Nanobody binding to an archaeal EF1B guanine nucleotide exchange domain

The surface covered by this nanobody was mostly β-sheet, with hydrophobic side chains lying among charged and polar ones and some strand backbone open to hydrogen bonding. It belonged to the guanine nucleotide exchange domain protein of the archaeal translation elongation factor EF1B beta/delta subunit. Every structure and every effect on binding described here was computed, and none was measured.

Target sequence: MPQSGSSIHLPRMPVPRSLKGGIHMGEVIVKYKVMLESDSMNRIDDVCKEIDSMDKEIGAVQFVEKKPLAFGLMFIEVTAIIQDGEEFENPLGKFEDLVKSFEGVTEIETLEMGRL

Starting nanobody: QVQLVESGGGSVQPGESLRLSCQASGRLSDFDLLAWYRQAPGKQRELVARIFSNGSTDYGDSAWGRFTISRDNTRNTVYLQMTSLNVEDTAVYYCNGVKSRSGGSGRFDIYWGRGTQVTVSS

Here is the predicted structure of the unmutated complex.
Amino acid sequence: MPQSGSSIHLPRMPVPRSLKGGIHMGEVIVKYKVMLESDSMNRIDDVCKEIDSMDKEIGAVQFVEKKPLAFGLMFIEVTAIIQDGEEFENPLGKFEDLVKSFEGVTEIETLEMGRL
Amino acid sequence: QVQLVESGGGSVQPGESLRLSCQASGRLSDFDLLAWYRQAPGKQRELVARIFSNGSTDYGDSAWGRFTISRDNTRNTVYLQMTSLNVEDTAVYYCNGVKSRSGGSGRFDIYWGRGTQVTVSS
Repeated sequence: MPQSGSSIHLPRMPVPRSLKGGIHMGEVIVKYKVMLESDSMNRIDDVCKEIDSMDKEIGAVQFVEKKPLAFGLMFIEVTAIIQDGEEFENPLGKFEDLVKSFEGVTEIETLEMGRL
Repeated sequence: QVQLVESGGGSVQPGESLRLSCQASGRLSDFDLLAWYRQAPGKQRELVARIFSNGSTDYGDSAWGRFTISRDNTRNTVYLQMTSLNVEDTAVYYCNGVKSRSGGSGRFDIYWGRGTQVTVSS
């Protein structure tokens, strides 16, 4: 029987965040695949640094890893923890847009996602 | 079907140390990250510490400089070493684990333990 993320008063779940006045705070962990233009591979280390240096209010990047794609091309795998509550407008989209703004980046794709 | 079971909680006096353990029923090395959270009565759950598969760590503000997360993959156990405890550290401490799913499903599997009580009283 699988463990589930429900009920804080037992049997199996942590206490959910208390809601008072309608504010809900949450963390989302996301793993992204970041693609570069094939003729921009020389920028891959700089893009990793730009991602690693992102404003933590937009998203707390936990680690960044280069991985092989095909024919000598690489992509970047990013794990980030992003705050997603009622007061945040499109927090995942803001993170993604910032990453896409780095020179040479063509695409960002969600590989994995979970609410903490 | 992974289970996470916390142990090591108890009552201590201010200034004392305590080590929490979280044992996984599956292989600890399969987790992308493992973490400790805590929740005091009437408060929101907060991060205490995280450890990622590559060994890097992240600490919540309340734990900085006093607590250390570590893991032992051979014992399938993650630890939280707590030092210089004070009454504000009184809470239920929860173990958390996050795994990528096999087969590229696009979702993490998220596991929580039932918690262990830590009480610091003068």

Residues were numbered sequentially along each chain, without an antibody numbering scheme. In the starting model, the binder's CDR3 ran alongside target M113, with binder F108 lying against that residue and its neighbours in the sheet. CDR2 covered target Q62, F63 and I81. Binder Y37 and R50 both engaged target E27, and binder D32 in CDR1 formed a salt bridge with target K31.

Round 1. The replacements R101→M and G106→A were made together in CDR3. R101 had grazed target E112, and G106 had shared a backbone hydrogen bond with target M113. The pair was expected to leave binding as it was, so the starting design remained the current lead. In a shifted pose, M101 made a backbone hydrogen bond to target E112, and A106 kept the bond to M113. Main-chain contacts need no particular side chain, which probably explained the tolerance.

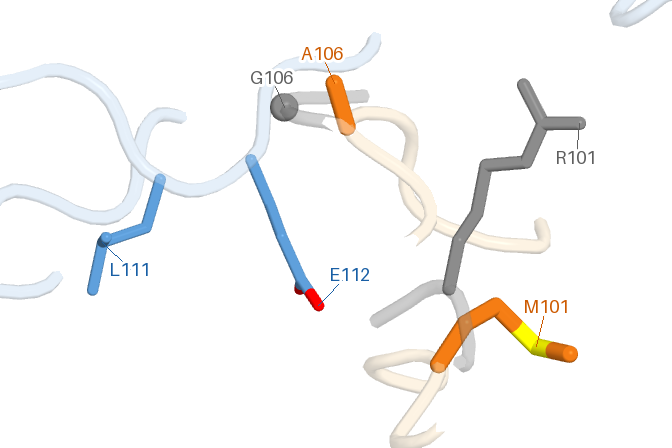
R101→M and G106→A near target L111 and E112, with old side chains in gray, new ones in orange and target residues in blue. Only one of the repeated predictions is pictured each time, with dashes for its possible hydrogen bonds; only those that persist from model to model count as bonds in the text.

Round 2. R101→D was combined with F108→M. R101 had only brushed target E112, whereas F108 had rested against target I29, V30, K31, E112, M113 and G114 and paired its backbone with M113. In the prediction, the replacements rendered the binder neither more nor less potent at binding the target, and they were set aside. D101 gained a backbone hydrogen bond to E112, while M108 kept the backbone pairing and the packing, except against V30 and G114. A long hydrophobic side chain could apparently stand in for the ring, at least alongside D101.

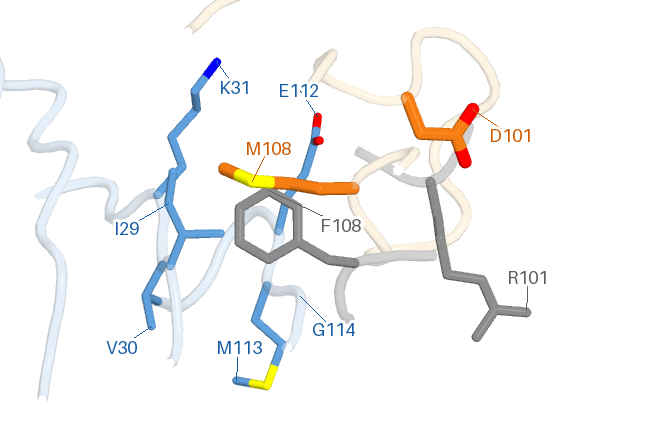
R101→D and F108→M with target I29, V30, K31 and E112 to G114.

Round 3. G106→D put an acidic side chain on the CDR3 glycine whose backbone had bonded to target M113. The modelled interaction between the target and this variant was unaffected, and the current lead stood. The binder moved, but D106 held the same bond, suggesting that the carboxylate could be accommodated without adding anything useful.

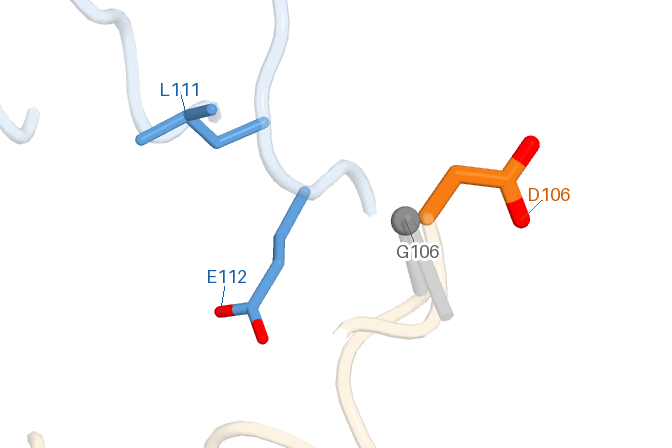
G106→D near target L111 and E112, with the old binder laid onto the new pose.

Round 4. G106→S placed a small polar residue at the same position, where glycine had paired with the main chain of target M113. Relative to the current lead, it seemed to leave predicted complex formation unaffected, and it was not kept. The backbone bond again survived a change of pose. As with alanine and aspartate, that bond appeared to matter more than the side chain.

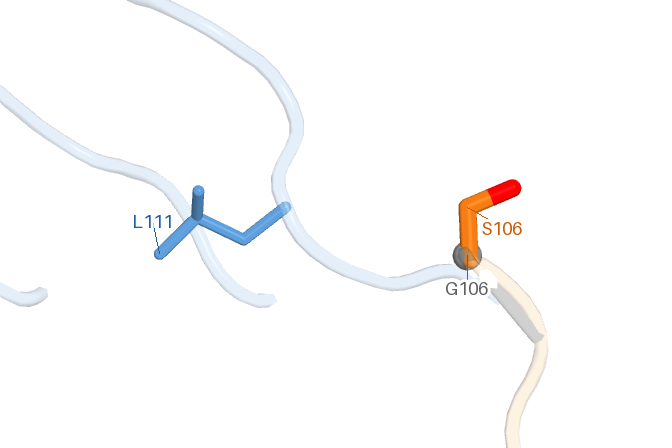
G106→S beside target L111, with the old binder superposed on the new pose.

Round 5. F108→N exchanged the CDR3 phenylalanine for a short amide. The old residue had covered target I29 to K31 and E112 to G114, with a backbone bond to M113. With this replacement, the computed complex seemed far more loosely bound, and F108 was retained. The variant could not be placed reliably on the target, so its contacts were unknown. Since methionine had been tolerated, the likely problem was that asparagine was too small and polar to cover this largely nonpolar patch.

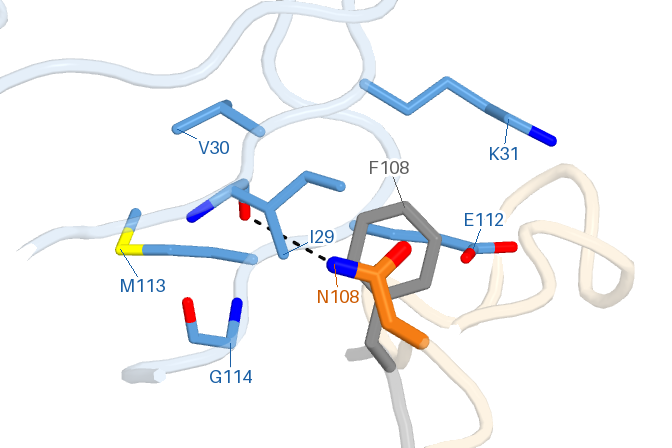
F108→N with target I29, V30, K31 and E112 to G114.

Round 6. S105→R lengthened a CDR3 residue that had made no consistent contact with the target. The replacement was expected to improve binding, and the variant became the current lead. The pose shifted, and R105 just reached target E112. A positive charge might have suited this acidic stretch of the target, but so light a contact did not explain the gain.

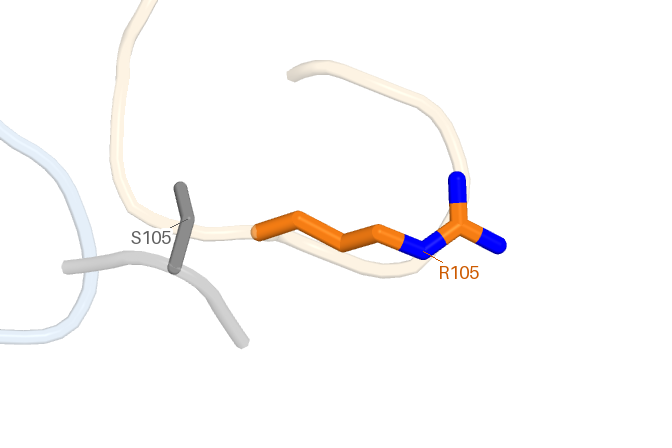
S105→R, with no target residue close enough to be drawn.

Round 7. F52→N changed a CDR2 phenylalanine that lay against target Q62 in the current lead. It was predicted to render the binder far more potent at binding the target, and it was carried forward with R105. N52 hydrogen-bonded to the backbone of target Q62 and leaned on F63. As the binder resettled, its D32 and S53 also met target F63, and its L33 met Q62. Binder D32 lost its salt bridge to target K31 but also moved away from the like charge of target E112. The smaller amide probably let CDR1 and CDR2 close around F63 while satisfying a backbone polar group, which a phenyl ring could not do.

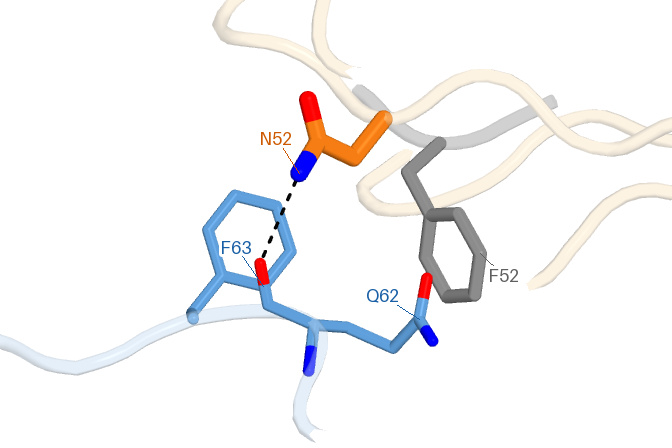
F52→N beside target Q62 and F63.

Round 8. D32→L and L33→M altered adjacent CDR1 residues. D32 had lain against target F63, and L33 against target I29, Q62, F63 and I81. The predicted interaction between the target and this variant benefited, and both replacements entered the current lead. Each new side chain kept its predecessor's partners. Elsewhere, binder N52 moved its hydrogen bond from the backbone of target Q62 to the side chain, N54 took over from S53 against target F63, and R105 lost its packing on target L111. Leucine plausibly suited an aromatic neighbour better than a carboxylate had, and flexible methionine may have fitted the sheet better, but neither was tested alone.

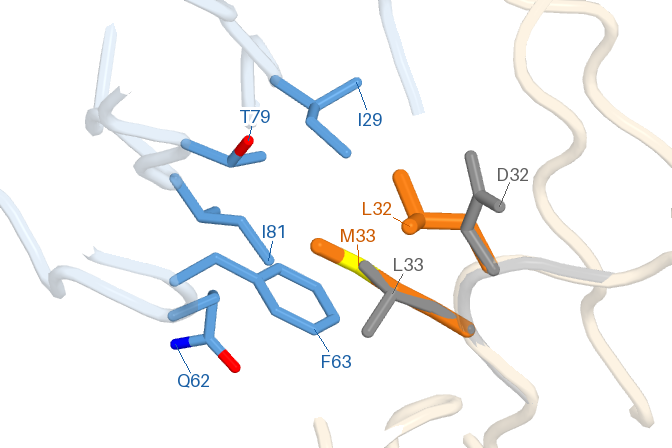
D32→L and L33→M with target I29, Q62, F63, T79 and I81, the old binder overlaid on the new pose.

Round 9. R107→E reversed the charge of a CDR3 residue that had skimmed target E112 and M113. Relative to the current lead, it seemed to leave modelled complex formation unaffected, and it was dropped. E107 touched the same residues just as lightly. Its side chain was presumably too exposed to solvent for the charge to matter, even near an acidic target residue.

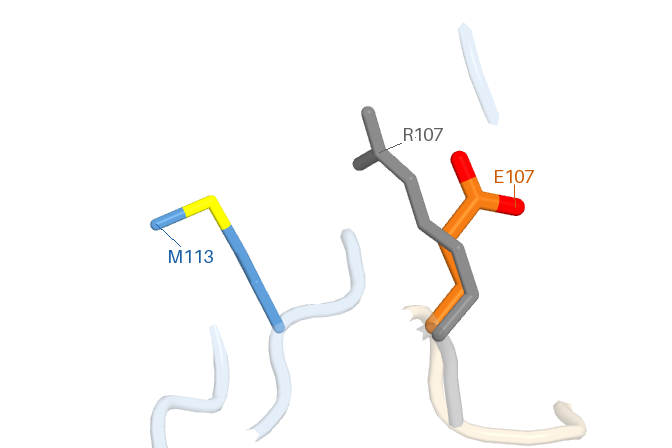
R107→E next to target M113.

Round 10. R101→Q removed the charge from a CDR3 residue that by then made a backbone hydrogen bond to target E112. With glutamine there, the predicted complex seemed just as tightly bound, and the current lead was unchanged. Q101 preserved the bond. Together with the methionine and aspartate variants, this suggested that position 101 contributed chiefly through its main chain.

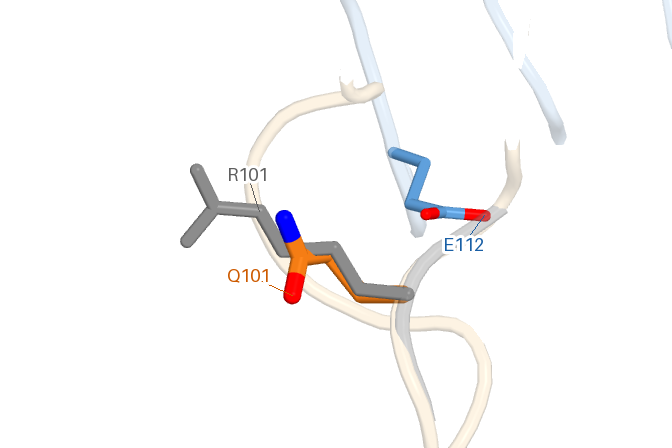
R101→Q beside target E112, with the old binder laid onto the new pose.

Round 11. R107→E was paired with D109→P in CDR3. Binder R107 had been in glancing contact with target E112 and M113, and binder D109 had had no regular partner on the target. The combination was expected to leave binding as it was, and neither replacement was adopted. E107 kept those faint contacts, P109 brushed target E112, and binder R105 regained its packing on target L111. Although they flanked F108, both positions appeared peripheral to the interface.

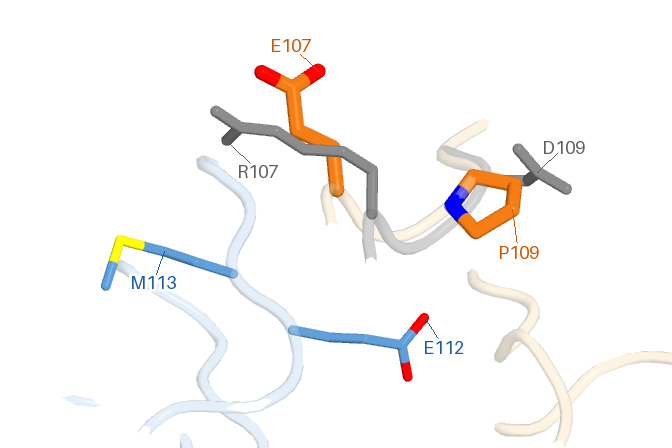
R107→E and D109→P near target E112 and M113, with the old binder superposed on the new pose.

Round 12. L34→M changed a CDR1 residue with no persistent target contact. As computed, it rendered the binder neither more nor less potent at binding the target, so leucine stayed. M34 did not engage the target either, which probably accounted for the result. Its neighbour M33 slipped off target F63 in the altered pose, at no evident cost.

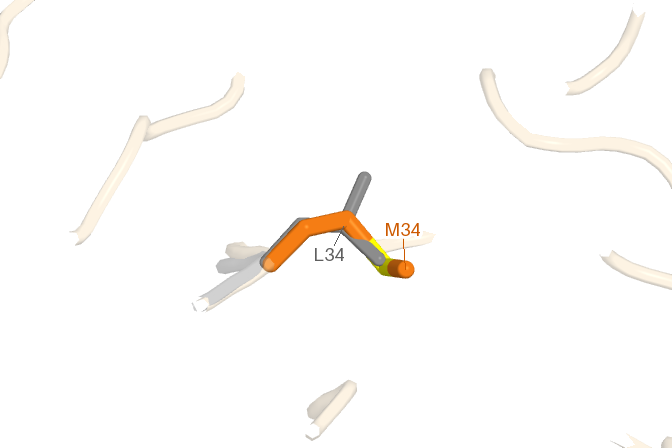
L34→M with the old binder overlaid on the new pose and no target residue near enough to be drawn.

Round 13. G55→Y added a large aromatic side chain to CDR2, where glycine had made no lasting contact with the target. The predicted interaction between the target and the variant was unaffected, and the current lead was kept. Y55 found no stable partner either, so the added bulk apparently buried no useful surface.

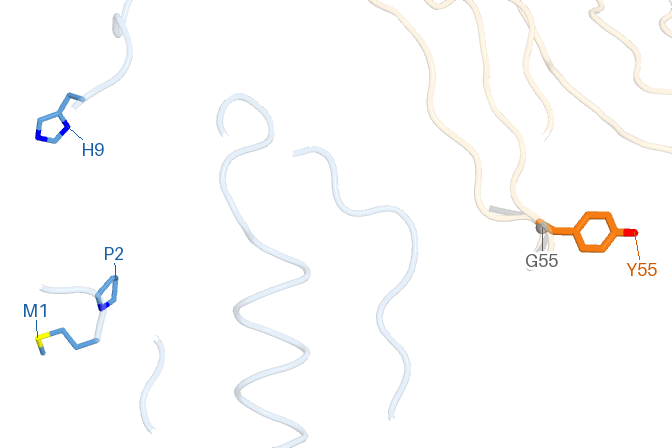
G55→Y with target M1, P2 and H9.

Round 14. G106→V replaced the CDR3 glycine, which in the current lead paired its backbone with both target L111 and M113. Relative to that lead, valine seemed to disfavor complex formation in the model, and it was rejected. The backbone bonds disappeared, leaving V106 only grazing target L111, E112 and M113. Alanine, aspartate and serine had all preserved the M113 bond, so branching at the β-carbon was a likely obstacle. Those residues had been tried in the starting design, however, and the later pose may have left less room for any side chain.

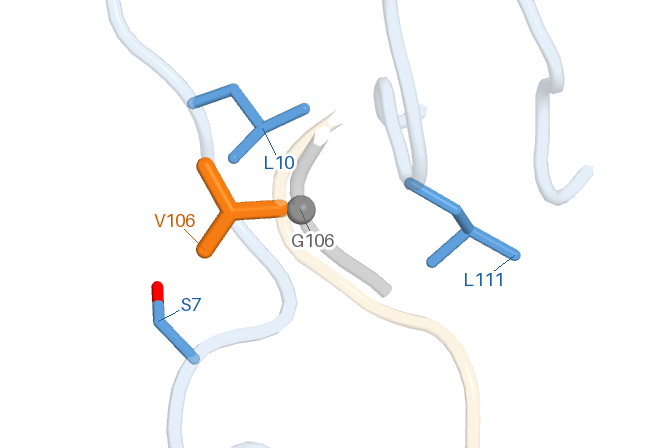
G106→V with target S7, L10 and L111, the old binder laid onto the new pose.

Round 15. S53→N enlarged a CDR2 residue that had lightly touched target F63. With this replacement, the modelled complex seemed just as tightly bound, and serine was retained. N53 made fuller contact with F63, but binder L32, M33, N52 and N54 already surrounded that ring in the current lead, perhaps leaving little to gain.

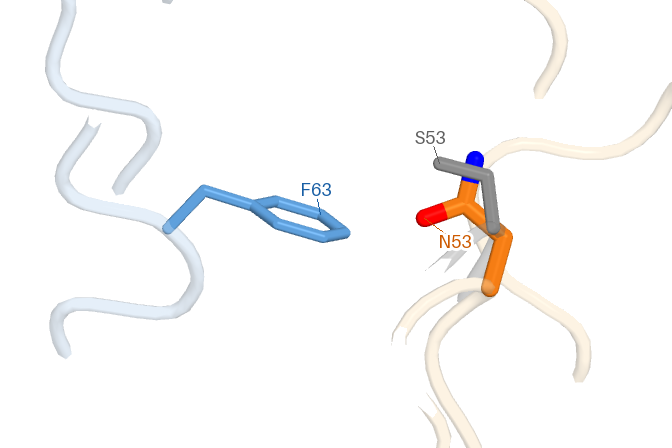
S53→N beside target F63.

Round 16. Y59→R exchanged a CDR2 tyrosine that had no sustained contact with the target. It was expected to leave binding as it was, and it was not carried forward. The pose shifted, but R59 also stayed clear of the target, consistent with a position outside the binding surface.

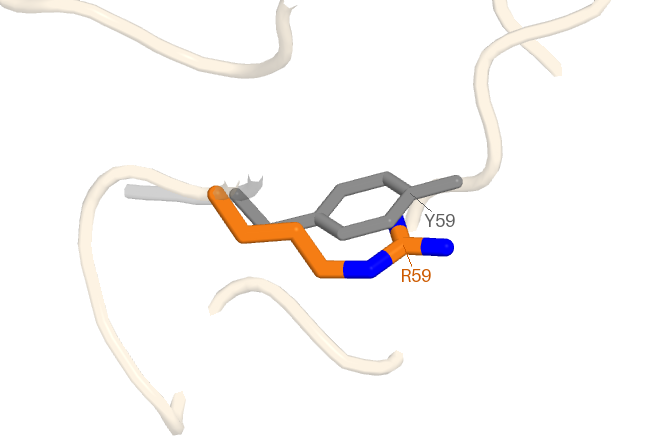
Y59→R with the old binder superposed on the new pose and no target residue within drawing distance.

Round 17. R50→F replaced a CDR2 arginine that rested on target I81 in the current lead. It was predicted to render the binder far less potent at binding the target, and arginine stayed. F50 lay against target Q62 instead of I81. Binder N52 lost its hydrogen bond to Q62 and M33 left target F63, while binder D58 and V98 picked up contacts with target P11 and I29, respectively. The rigid ring probably disturbed the arrangement around Q62. Losing the positive charge near target E27, the arginine's salt-bridge partner in the starting model, may also have contributed.

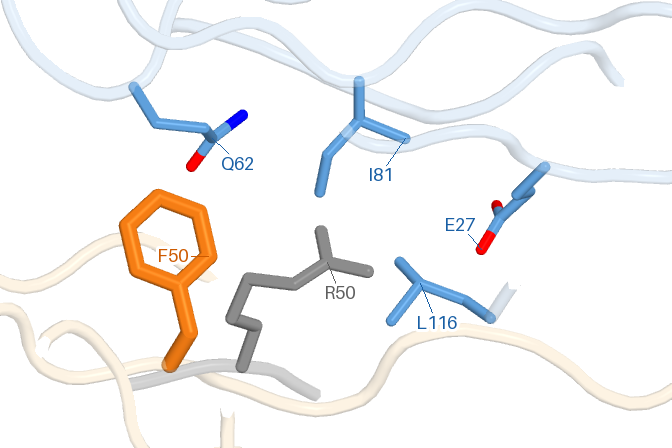
R50→F with target E27, Q62, I81 and L116.

The best design overall was the one from round 8, carrying D32→L, L33→M, F52→N and S105→R. It was predicted to bind far better than the starting nanobody, and its interface was modelled with confidence.

Final nanobody: QVQLVESGGGSVQPGESLRLSCQASGRLSDFLMLAWYRQAPGKQRELVARINSNGSTDYGDSAWGRFTISRDNTRNTVYLQMTSLNVEDTAVYYCNGVKSRSGGRGRFDIYWGRGTQVTVSS

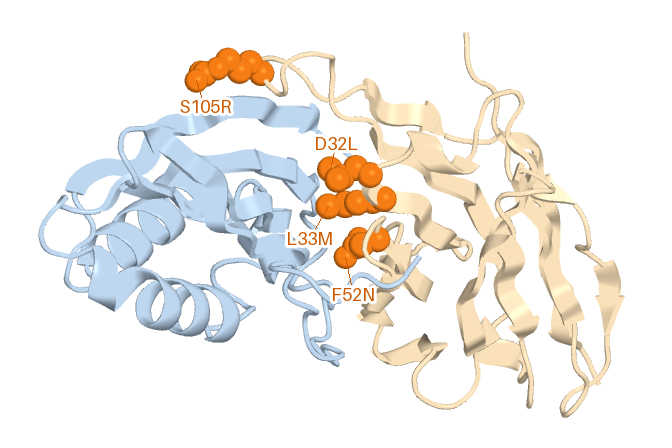
The whole final complex, with the target in pale blue, the binder in pale orange and the side chains that differ from the start as orange spheres.

Taken together, the predictions favored a binder that held two parts of the target's sheet. On one, CDR3 paired its backbone with target L111 and M113 through G106 and F108, and laid a large hydrophobic side chain from position 108 over target I29, K31 and M113. Phenylalanine served there, as did methionine in a double replacement. Binder S100, R101 and G104 added hydrogen bonds around target K31 and E112. Arginine was preferred to serine at position 105, and in the final model it formed a salt bridge with target E109, although it also lay near the like charge of target K33.

On the other part, around target Q62, F63 and I81, the predictions favored a small hydrogen-bonding amide at binder position 52, the hydrophobic pair L32 and M33, and arginine at position 50. Binder Y37 on target E27, D58 on target Q62, and I110 and W112 on target L116 also belonged to the interface but were never varied. Replacements at binder positions 34, 53, 55, 59, 101, 107 and 109 brought no predicted gain. The features to avoid, by these predictions, were a short polar residue at 108, valine at 106, and phenylalanine at either 50 or 52.